# Designing a nanobody against the SecDF P1 head subdomain

How does a small protein hold on to a surface that is mostly greasy, yet edged with charge and lined with exposed backbone? That is the chemical problem here. Oily side chains reward close packing but punish a poor fit, a charged group needs a partner of opposite sign, and the backbone of a strand offers hydrogen bonds to whatever lies alongside it.

The target is the SecDF P1 head subdomain domain-containing protein from Paracoccus, and the binder is a nanobody, which meets its target mainly through three loops, CDR1, CDR2 and CDR3. Structures and outcomes alike are computed, not measured: each effect described below rests on how a predicted complex rates at its interface. Whether any of these designs really binds is unknown.

Target sequence: MSLIRPIIAGAMTLLALVSPAMAETLNLRVTGGQISDSGDTLNVELARQSQRDFATFTQLHVGQRMAIMLDDKVLISPMLRGPIFASSGQLSLPLLLSPEEVVALRDRLGSGKLFLRVTAPAQ

Starting nanobody: DVQLQESGGGLVQAGGSLRLSCAASGSLSSFALVGWWRQAPGKEREFVARILRGRNIKLADSVKGRFTISIDSAENTLALQMNRLKPEDTAVYYCFAIQVLKYWGQGTQVTVSS

Predicted complex (target, then binder):
Amino acid sequence: MSLIRPIIAGAMTLLALVSPAMAETLNLRVTGGQISDSGDTLNVELARQSQRDFATFTQLHVGQRMAIMLDDKVLISPMLRGPIFASSGQLSLPLLLSPEEVVALRDRLGSGKLFLRVTAPAQ
Amino acid sequence: DVQLQESGGGLVQAGGSLRLSCAASGSLSSFALVGWWRQAPGKEREFVARILRGRNIKLADSVKGRFTISIDSAENTLALQMNRLKPEDTAVYYCFAIQVLKYWGQGTQVTVSS
Repeated sequence: MSLIRPIIAGAMTLLALVSPAMAETLNLRVTGGQISDSGDTLNVELARQSQRDFATFTQLHVGQRMAIMLDDKVLISPMLRGPIFASSGQLSLPLLLSPEEVVALRDRLGSGKLFLRVTAPAQ
Repeated sequence: DVQLQESGGGLVQAGGSLRLSCAASGSLSSFALVGWWRQAPGKEREFVARILRGRNIKLADSVKGRFTISIDSAENTLALQMNRLKPEDTAVYYCFAIQVLKYWGQGTQVTVSS
């Protein structure tokens, strides 16, 4: 008595074949740094392992856009045209923070507990 | 690697004008921050002017109203127009740029005679 409606089994199969794009994430440990007098530039010193990890990460992701983040805020998102070697152990990053946020960040810079997050598309 | 080269320095009388240029090996629009610093003999390096994210301009108080910073996209150069120059503006002027690393030019001498 009831009509059997075609089940959308093909839609389930198609959904099983679609994988979401994944991001690769690298955490960089900051060992020290300073904020420029204007409050516009963050200069950080990276832990030695983080210097090596950053060079490797940028080499693996040449041709992709990466983001460098402080907490959940993107500081910069460059296209990678080659590996980045921070030979001095230092990165320089733009800031757009309130004066209160700048004061708080200065307190964190010497703590050894500040991390930058780097993301790029997974392969 | 990024290379920056300053030009346009020289000797000028007080009240005169100079225009400095900074050429970059990569597109200046790709940098988050570009600008100028200067260092006079026996003094620490001093901030002059910068452009943040292509539009947010800041000038040092000592040069406001006399200096103008701009990007010439057609020439891919950063410019510093310096008007009403004073002897205290005498310094080596350095271009700088920031993306993930900080880059400096080699400097150009500006001498202002009284």

Residues are numbered sequentially along each chain. On the target, the site includes the strand residues Gln90 to Pro94, the hydrophobic residues Ile68, Ile76 and Ile84, and two charged residues, Asp40 and Arg65. Each variant below is compared with the parent, the best design so far; the starting nanobody is the first parent.

## V100I

What happens when Val100, in the middle of the binder's CDR3, gains one more carbon?

V100I is expected to reduce affinity, so the parent stays. In the parent, Val100 nestles among target residues Phe54, Ile68, Ile84 and Leu91, and its backbone hydrogen-bonds with that of Ser92. The variant's modelled pose is too uncertain to read contacts from. Isoleucine is just as oily, so its extra bulk may be what fits poorly.

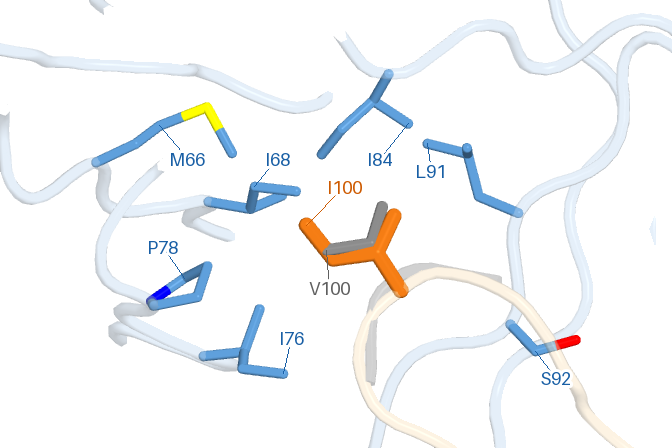
Close-up of V100I, with the old side chain in gray, the new one in orange and target residues including Ile68, Ile84, Leu91 and Ser92 in blue. These views use one predicted model apiece and draw its polar contacts as dashes; the text follows the consensus of the predictions, so the two can differ.

## R50I

Arg50 sits in CDR2. Can an oily side chain of moderate size take its place?

The swap is expected to reduce affinity sharply, and it is not kept. Arg50 forms a salt bridge with the target's Asp40, while R50I yields no dependable pose. Isoleucine carries no charge, so the likely cost is an acidic residue left without its partner.

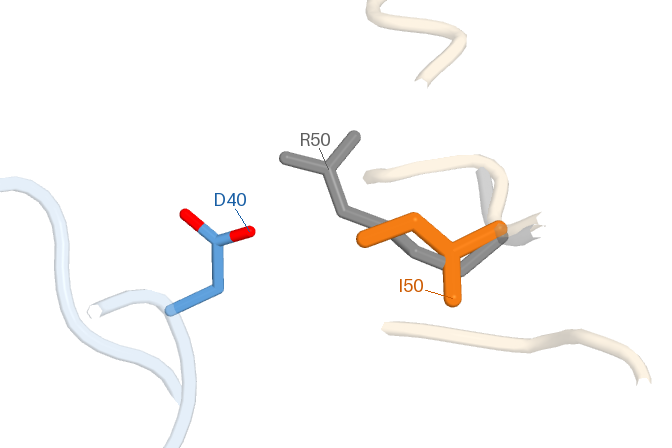
Close-up of R50I, the variant laid onto the earlier design's pose, with target residue Asp40.

## A32V

Ala32 is a small residue in CDR1. Does a larger, oilier side chain help there?

A large drop in affinity is expected from A32V, and the parent is unchanged. Ala32 rests against the target's Pro94; with valine, the model no longer places the binder with confidence. The added bulk may crowd a tight spot.

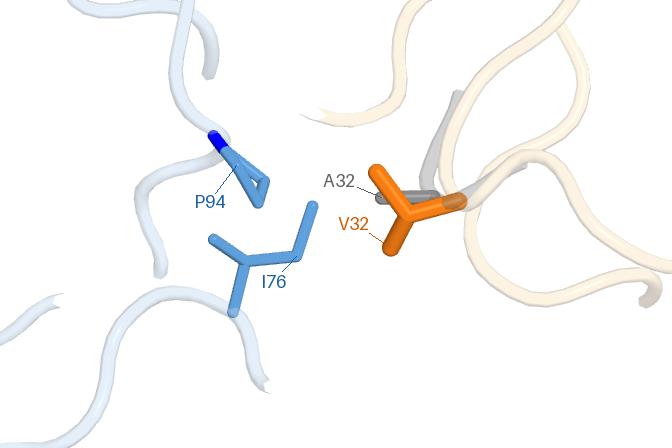
Close-up of A32V, with target residues Ile76 and Pro94.

## V100Q

Back at Val100 in CDR3, what if the side chain becomes longer and polar?

V100Q is expected to reduce affinity by a wide margin, so Val100 remains. The parent's valine is surrounded by Phe54, Ile68, Ile84 and Leu91 of the target, and no trustworthy arrangement replaces that one. Glutamine's polar amide is probably a poor match for such oily neighbors.

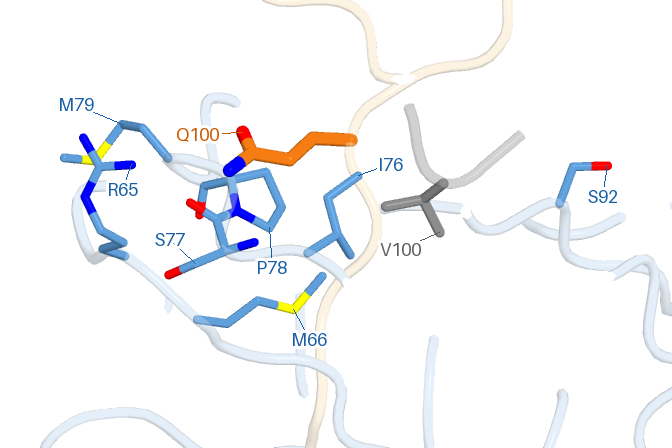
Close-up of V100Q, the variant laid onto the earlier design's pose, with target residues including Met66, Ile76, Met79 and Ser92.

## A32G

Now Ala32 in CDR1 loses its side chain altogether. What does that do?

This swap is expected to enhance affinity, and A32G becomes the new parent. The packing of Ala32 on the target's Pro94 fades to a slight touch on Ile76 and Pro94, while the binder's Ile98, in CDR3, gains packing on Leu93. The small residue may let the neighboring loops settle closer, though the contacts only hint at this.

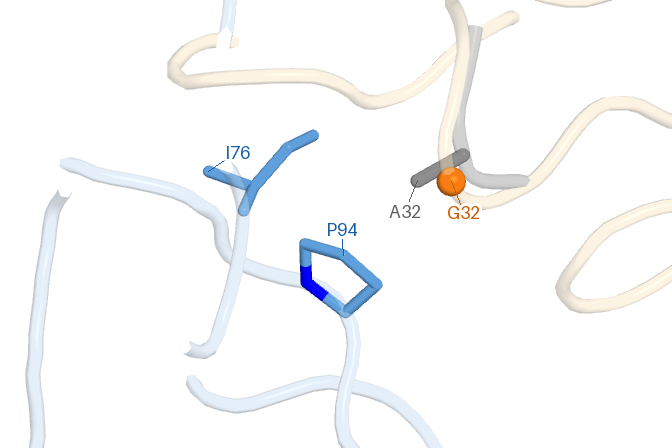
Close-up of A32G, with target residues Ile76 and Pro94.

## V100P

Proline is compact and oily, but rigid. How does it fare in place of Val100?

V100P is expected to reduce affinity, and the parent keeps its valine. The backbone hydrogen bond with the target's Ser92 survives, as does packing on Ile68 and Ile84, and Ile76 is a new neighbor. Phe54 and Leu91, however, are no longer packed by this residue. Elsewhere in the binder, Leu52 gains Pro94, but Leu33 loses Asp40 and Ile98 loses Thr41 and Leu93. Proline's rigidity may disturb the loop's fit.

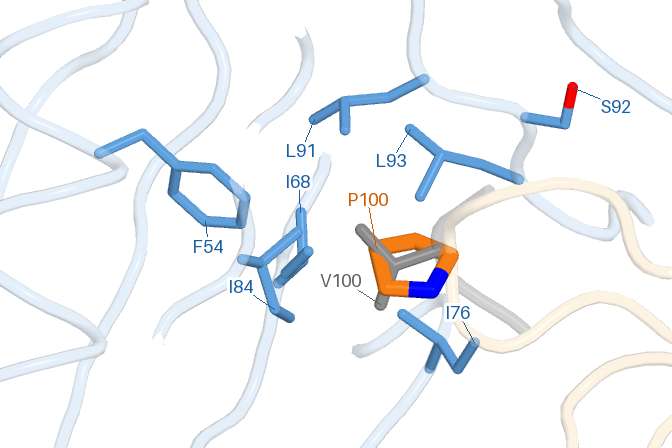
Close-up of V100P, with target residues including Phe54, Ile68, Ile84, Leu91 and Ser92.

## L33S

Leu33 lies in CDR1. What if it becomes a short, polar serine?

Affinity is expected to fall sharply with L33S, and the swap is dropped. Leu33 packs against the target's Asp40, whereas Ser33 keeps no lasting contact with the target. Serine is probably too short to fill leucine's place.

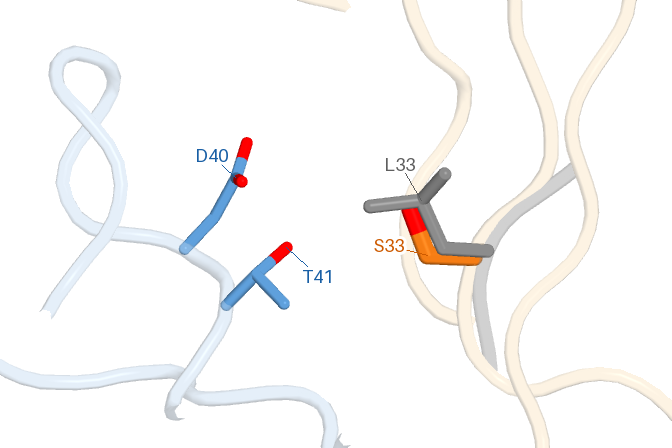
Close-up of L33S, with target residues Asp40 and Thr41.

## Q99M

Gln99 sits in CDR3. Could methionine, similar in length but oily, do its job?

The predicted answer is no: Q99M is expected to reduce affinity, and Gln99 stays. Yet both side chains pack on the same target residues, Ile76 and Pro78. The listed contacts therefore don't account for the loss.

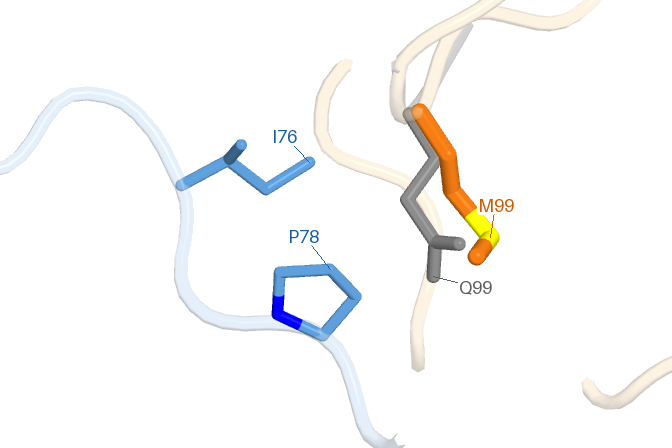
Close-up of Q99M, with target residues Ile76 and Pro78.

## L33T

Does threonine, bulkier than serine but still polar, suit position 33 in CDR1?

L33T is expected to reduce affinity greatly, so leucine is retained. The parent's packing on the target's Asp40 gives way to a pose too uncertain to interpret. Like serine, threonine is smaller and more polar than leucine, and either difference could matter.

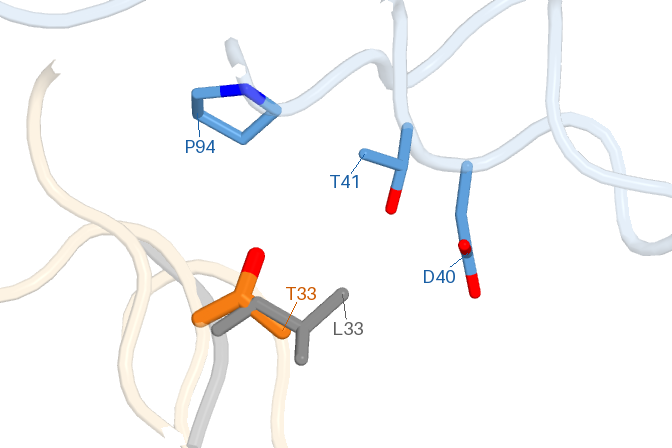
Close-up of L33T, with target residues Asp40, Thr41 and Pro94.

## S30D + L101F

Two swaps arrive together: Ser30 in CDR1 becomes acidic, and Leu101 in CDR3 becomes aromatic. What does the pair do?

Together they are expected to enhance affinity, and both are carried into the new parent. Ser30 only grazes the target's Ile76, whereas Asp30 forms a salt bridge with Arg65. Leu101 packs on Ile84 and Ala86; Phe101 keeps both and adds Leu91. Nearby, the binder's Val100 gains Leu93 but gives up Phe54, Ile68 and Leu91. A new charge pair and a broader oily surface are both plausible causes, but this variant cannot divide the credit between them.

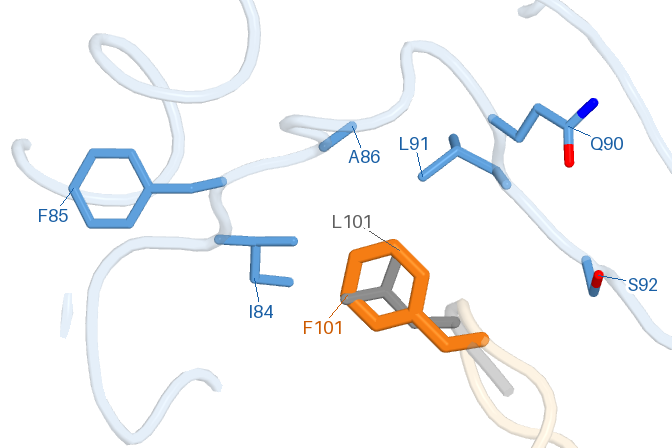
Close-up of the L101F swap, with target residues including Ile84, Ala86, Leu91 and Ser92.

## F101I

With Asp30 in place, what if Phe101 in CDR3 is exchanged for a branched, non-aromatic side chain?

F101I is expected to reduce affinity, leaving Phe101 in the parent. The phenylalanine packs on the target's Ile84, Ala86 and Leu91; isoleucine merely grazes Ile84, Gln90 and Ser92. The binder's Val100 regains Phe54 and Ile68 but loses Leu93, and Arg53 now hydrogen-bonds to the backbone of Leu75. The smaller side chain probably covers too little of the oily surface.

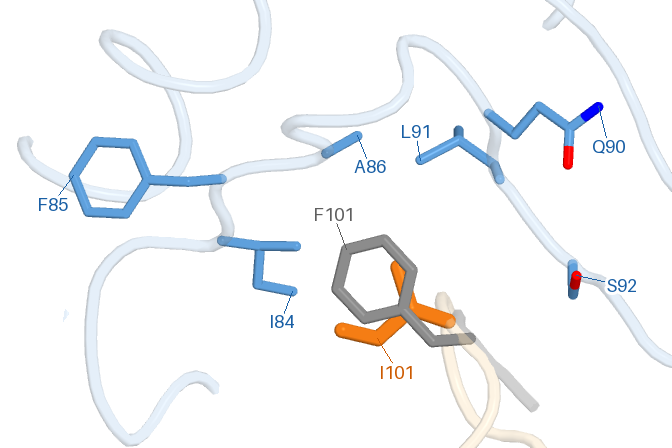
Close-up of F101I, with target residues including Ile84, Ala86, Leu91 and Ser92.

## G32Y

What follows when Gly32 in CDR1 becomes a large aromatic residue?

A steep loss is predicted: G32Y is expected to reduce affinity sharply, and glycine stays. Gly32 makes only light contact with the target's Ile76 and Pro94, and the tyrosine variant has no pose firm enough to compare. A ring this large probably cannot fit where so little space is in use.

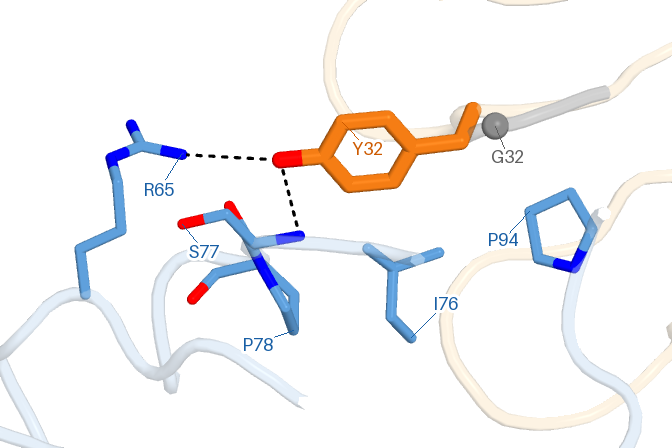
Close-up of G32Y, with target residues including Arg65, Ile76, Pro78 and Pro94.

## G32S

Is a much smaller addition, a serine, acceptable at the same CDR1 position?

G32S, too, is expected to reduce affinity by a large margin, and the parent holds. Once more, the light touch on the target's Ile76 and Pro94 is replaced by no reliable pose. Serine is close to alanine in size, and alanine was workable here earlier, so bulk alone may not explain the drop; the added polar group may contribute.

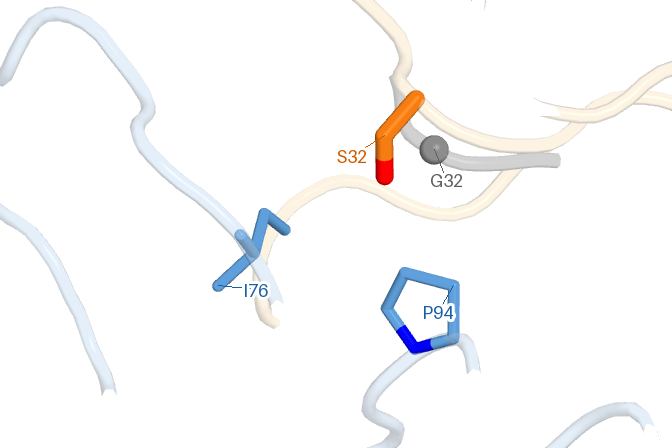
Close-up of G32S, with target residues Ile76 and Pro94.

## R53N

Arg53 is in CDR2. Can the shorter, uncharged asparagine replace it?

R53N is expected to reduce affinity, so Arg53 remains for now. In the parent, its side chain hydrogen-bonds to the backbone of the target's Val74 and packs on Leu96. Asn53 just grazes Leu96. The likeliest reason is reach: asparagine is too short to keep both contacts.

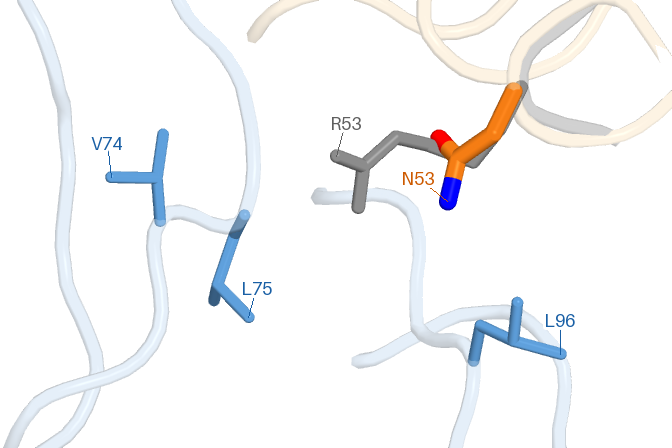
Close-up of R53N, with target residues Val74, Leu75 and Leu96.

## F31L

Phe31, in CDR1, loses its ring and becomes leucine. Does that matter?

It is expected to enhance affinity, and F31L joins the parent. The residue itself explains little, since both side chains only skim the target's Ile76. The visible gains are in the binder's CDR3, where Ile98 now packs on Pro94 and Phe101 forms a backbone-to-backbone hydrogen bond with Ser92. Any link between the swap and those gains is indirect.

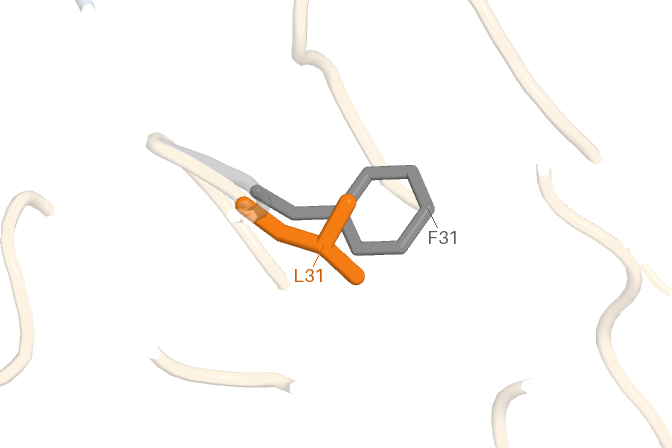
Close-up of F31L, where no target residue lies close enough to be drawn.

## L28I

Leu28, also in CDR1, is swapped for an isomer of the same size and oiliness. What changes?

Next to nothing: L28I is expected to leave affinity about the same, and the parent keeps Leu28. Neither side chain has a steady contact with the target, which fits so small an effect.

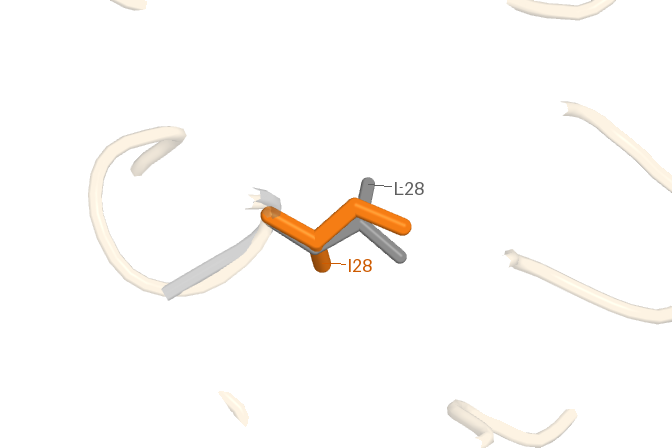
Close-up of L28I, where no target residue lies close enough to be drawn.

## Q99A

What if Gln99 in CDR3 is cut back to alanine?

Q99A is expected to reduce affinity, and glutamine is retained. Gln99 packs on the target's Ile76 and Pro78; Ala99 has only faint contact with Ile76, Ser92, Leu93 and Pro94. The binder's neighbors shift as well: Val100 trades Leu93 for Phe54 and Leu91, Arg53 trades Leu96 for Leu75, and Phe101 loses its backbone hydrogen bond with Ser92. Alanine is probably too small to fill the space.

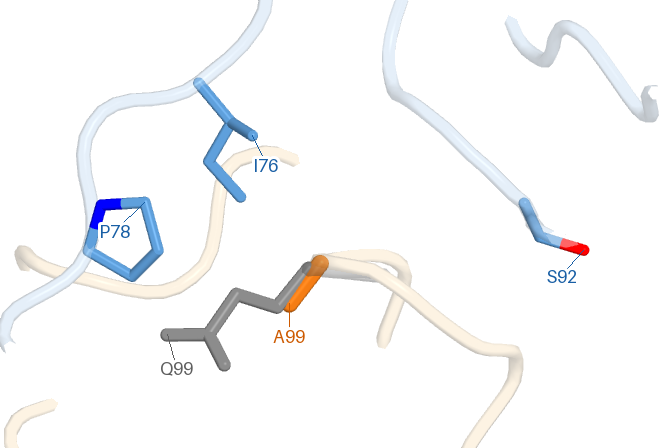
Close-up of Q99A, with target residues Ile76, Pro78 and Ser92.

## R53Y

Arg53 in CDR2 now becomes tyrosine, trading charge for an aromatic ring with a hydroxyl. What is the result?

R53Y is expected to enhance affinity and becomes the parent. Arg53 hydrogen-bonds to the backbone of the target's Val74 and packs on Leu96. Tyr53 instead hydrogen-bonds to the backbone of Leu75 and Pro94, and packs on Leu75, Pro94 and Leu96. Tyrosine probably suits this spot because it offers both an oily ring and a polar group.

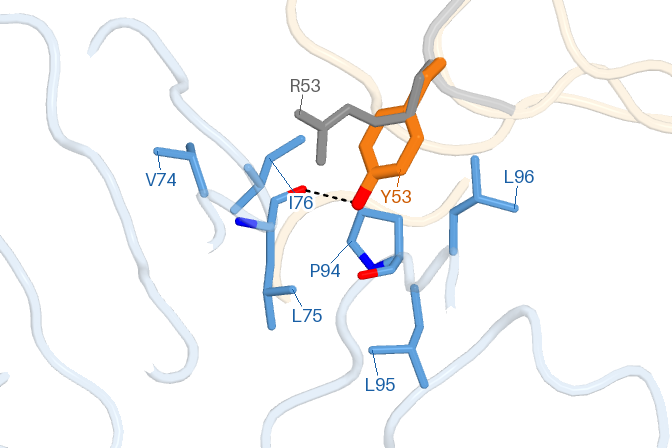
Close-up of R53Y, with target residues including Val74, Leu75, Pro94 and Leu96.

## Y53W

Would a still larger aromatic, tryptophan, serve better at position 53 in CDR2?

Y53W is expected to reduce affinity, so Tyr53 stays. Trp53 packs on the target's Leu75, Pro94 and Leu96 and adds Leu95, but its side chain hydrogen-bonds only to the backbone of Leu75, no longer to that of Pro94. The lost hydrogen bond may outweigh the extra packing.

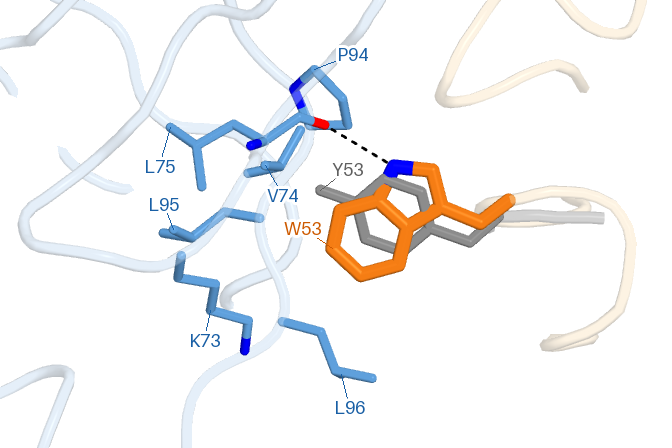
Close-up of Y53W, with target residues including Leu75, Pro94, Leu95 and Leu96.

## The design that stands at the end

The best design overall is the R53Y variant, which combines S30D, F31L, A32G, R53Y and L101F. Its predicted affinity is far better than that of the starting nanobody, and its modelled interface is confident.

Final nanobody: DVQLQESGGGLVQAGGSLRLSCAASGSLSDLGLVGWWRQAPGKEREFVARILYGRNIKLADSVKGRFTISIDSAENTLALQMNRLKPEDTAVYYCFAIQVFKYWGQGTQVTVSS

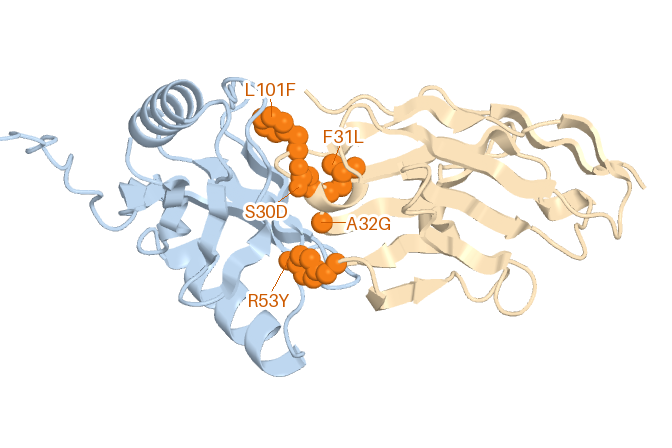
The whole final complex, with the target in pale blue, the binder in pale orange and the side chains that differ from the start as orange spheres.

## What this target wants from a binder

The predictions favor a CDR3 that lies along the target's strand and fills its oily surface. Position 100 favors valine: isoleucine, proline and glutamine all fare worse, glutamine by a wide margin. Position 101 favors a broad aromatic such as phenylalanine over isoleucine; its advantage over leucine is less certain, because that swap came together with S30D. Position 99 favors glutamine, as both methionine and alanine are predicted to cost affinity, though methionine's loss is unexplained.

Charge matters at the edges. Arg50 pairs with the target's Asp40, and replacing it with an oily residue is expected to be costly. An acid at position 30 can pair with Arg65, but its separate value is untested.

CDR1 calls for restraint. Position 32 favors glycine; alanine is workable, while valine, serine and tyrosine are all predicted to be very damaging. Position 33 favors leucine over the smaller, polar serine and threonine. Leucine also beats phenylalanine at position 31, for reasons the direct contacts don't show.

In CDR2, position 53 favors tyrosine, which combines ring packing with hydrogen bonds to the target's backbone. Arginine is predicted to do less well there, asparagine loses reach, and tryptophan gives up a hydrogen bond.

What to avoid, then, is bulk at position 32, a polar side chain at position 100, and the loss of the positive charge at position 50. The broader lesson is that more surface is not always better: the predictions favor side chains that match both the space and the chemistry in front of them.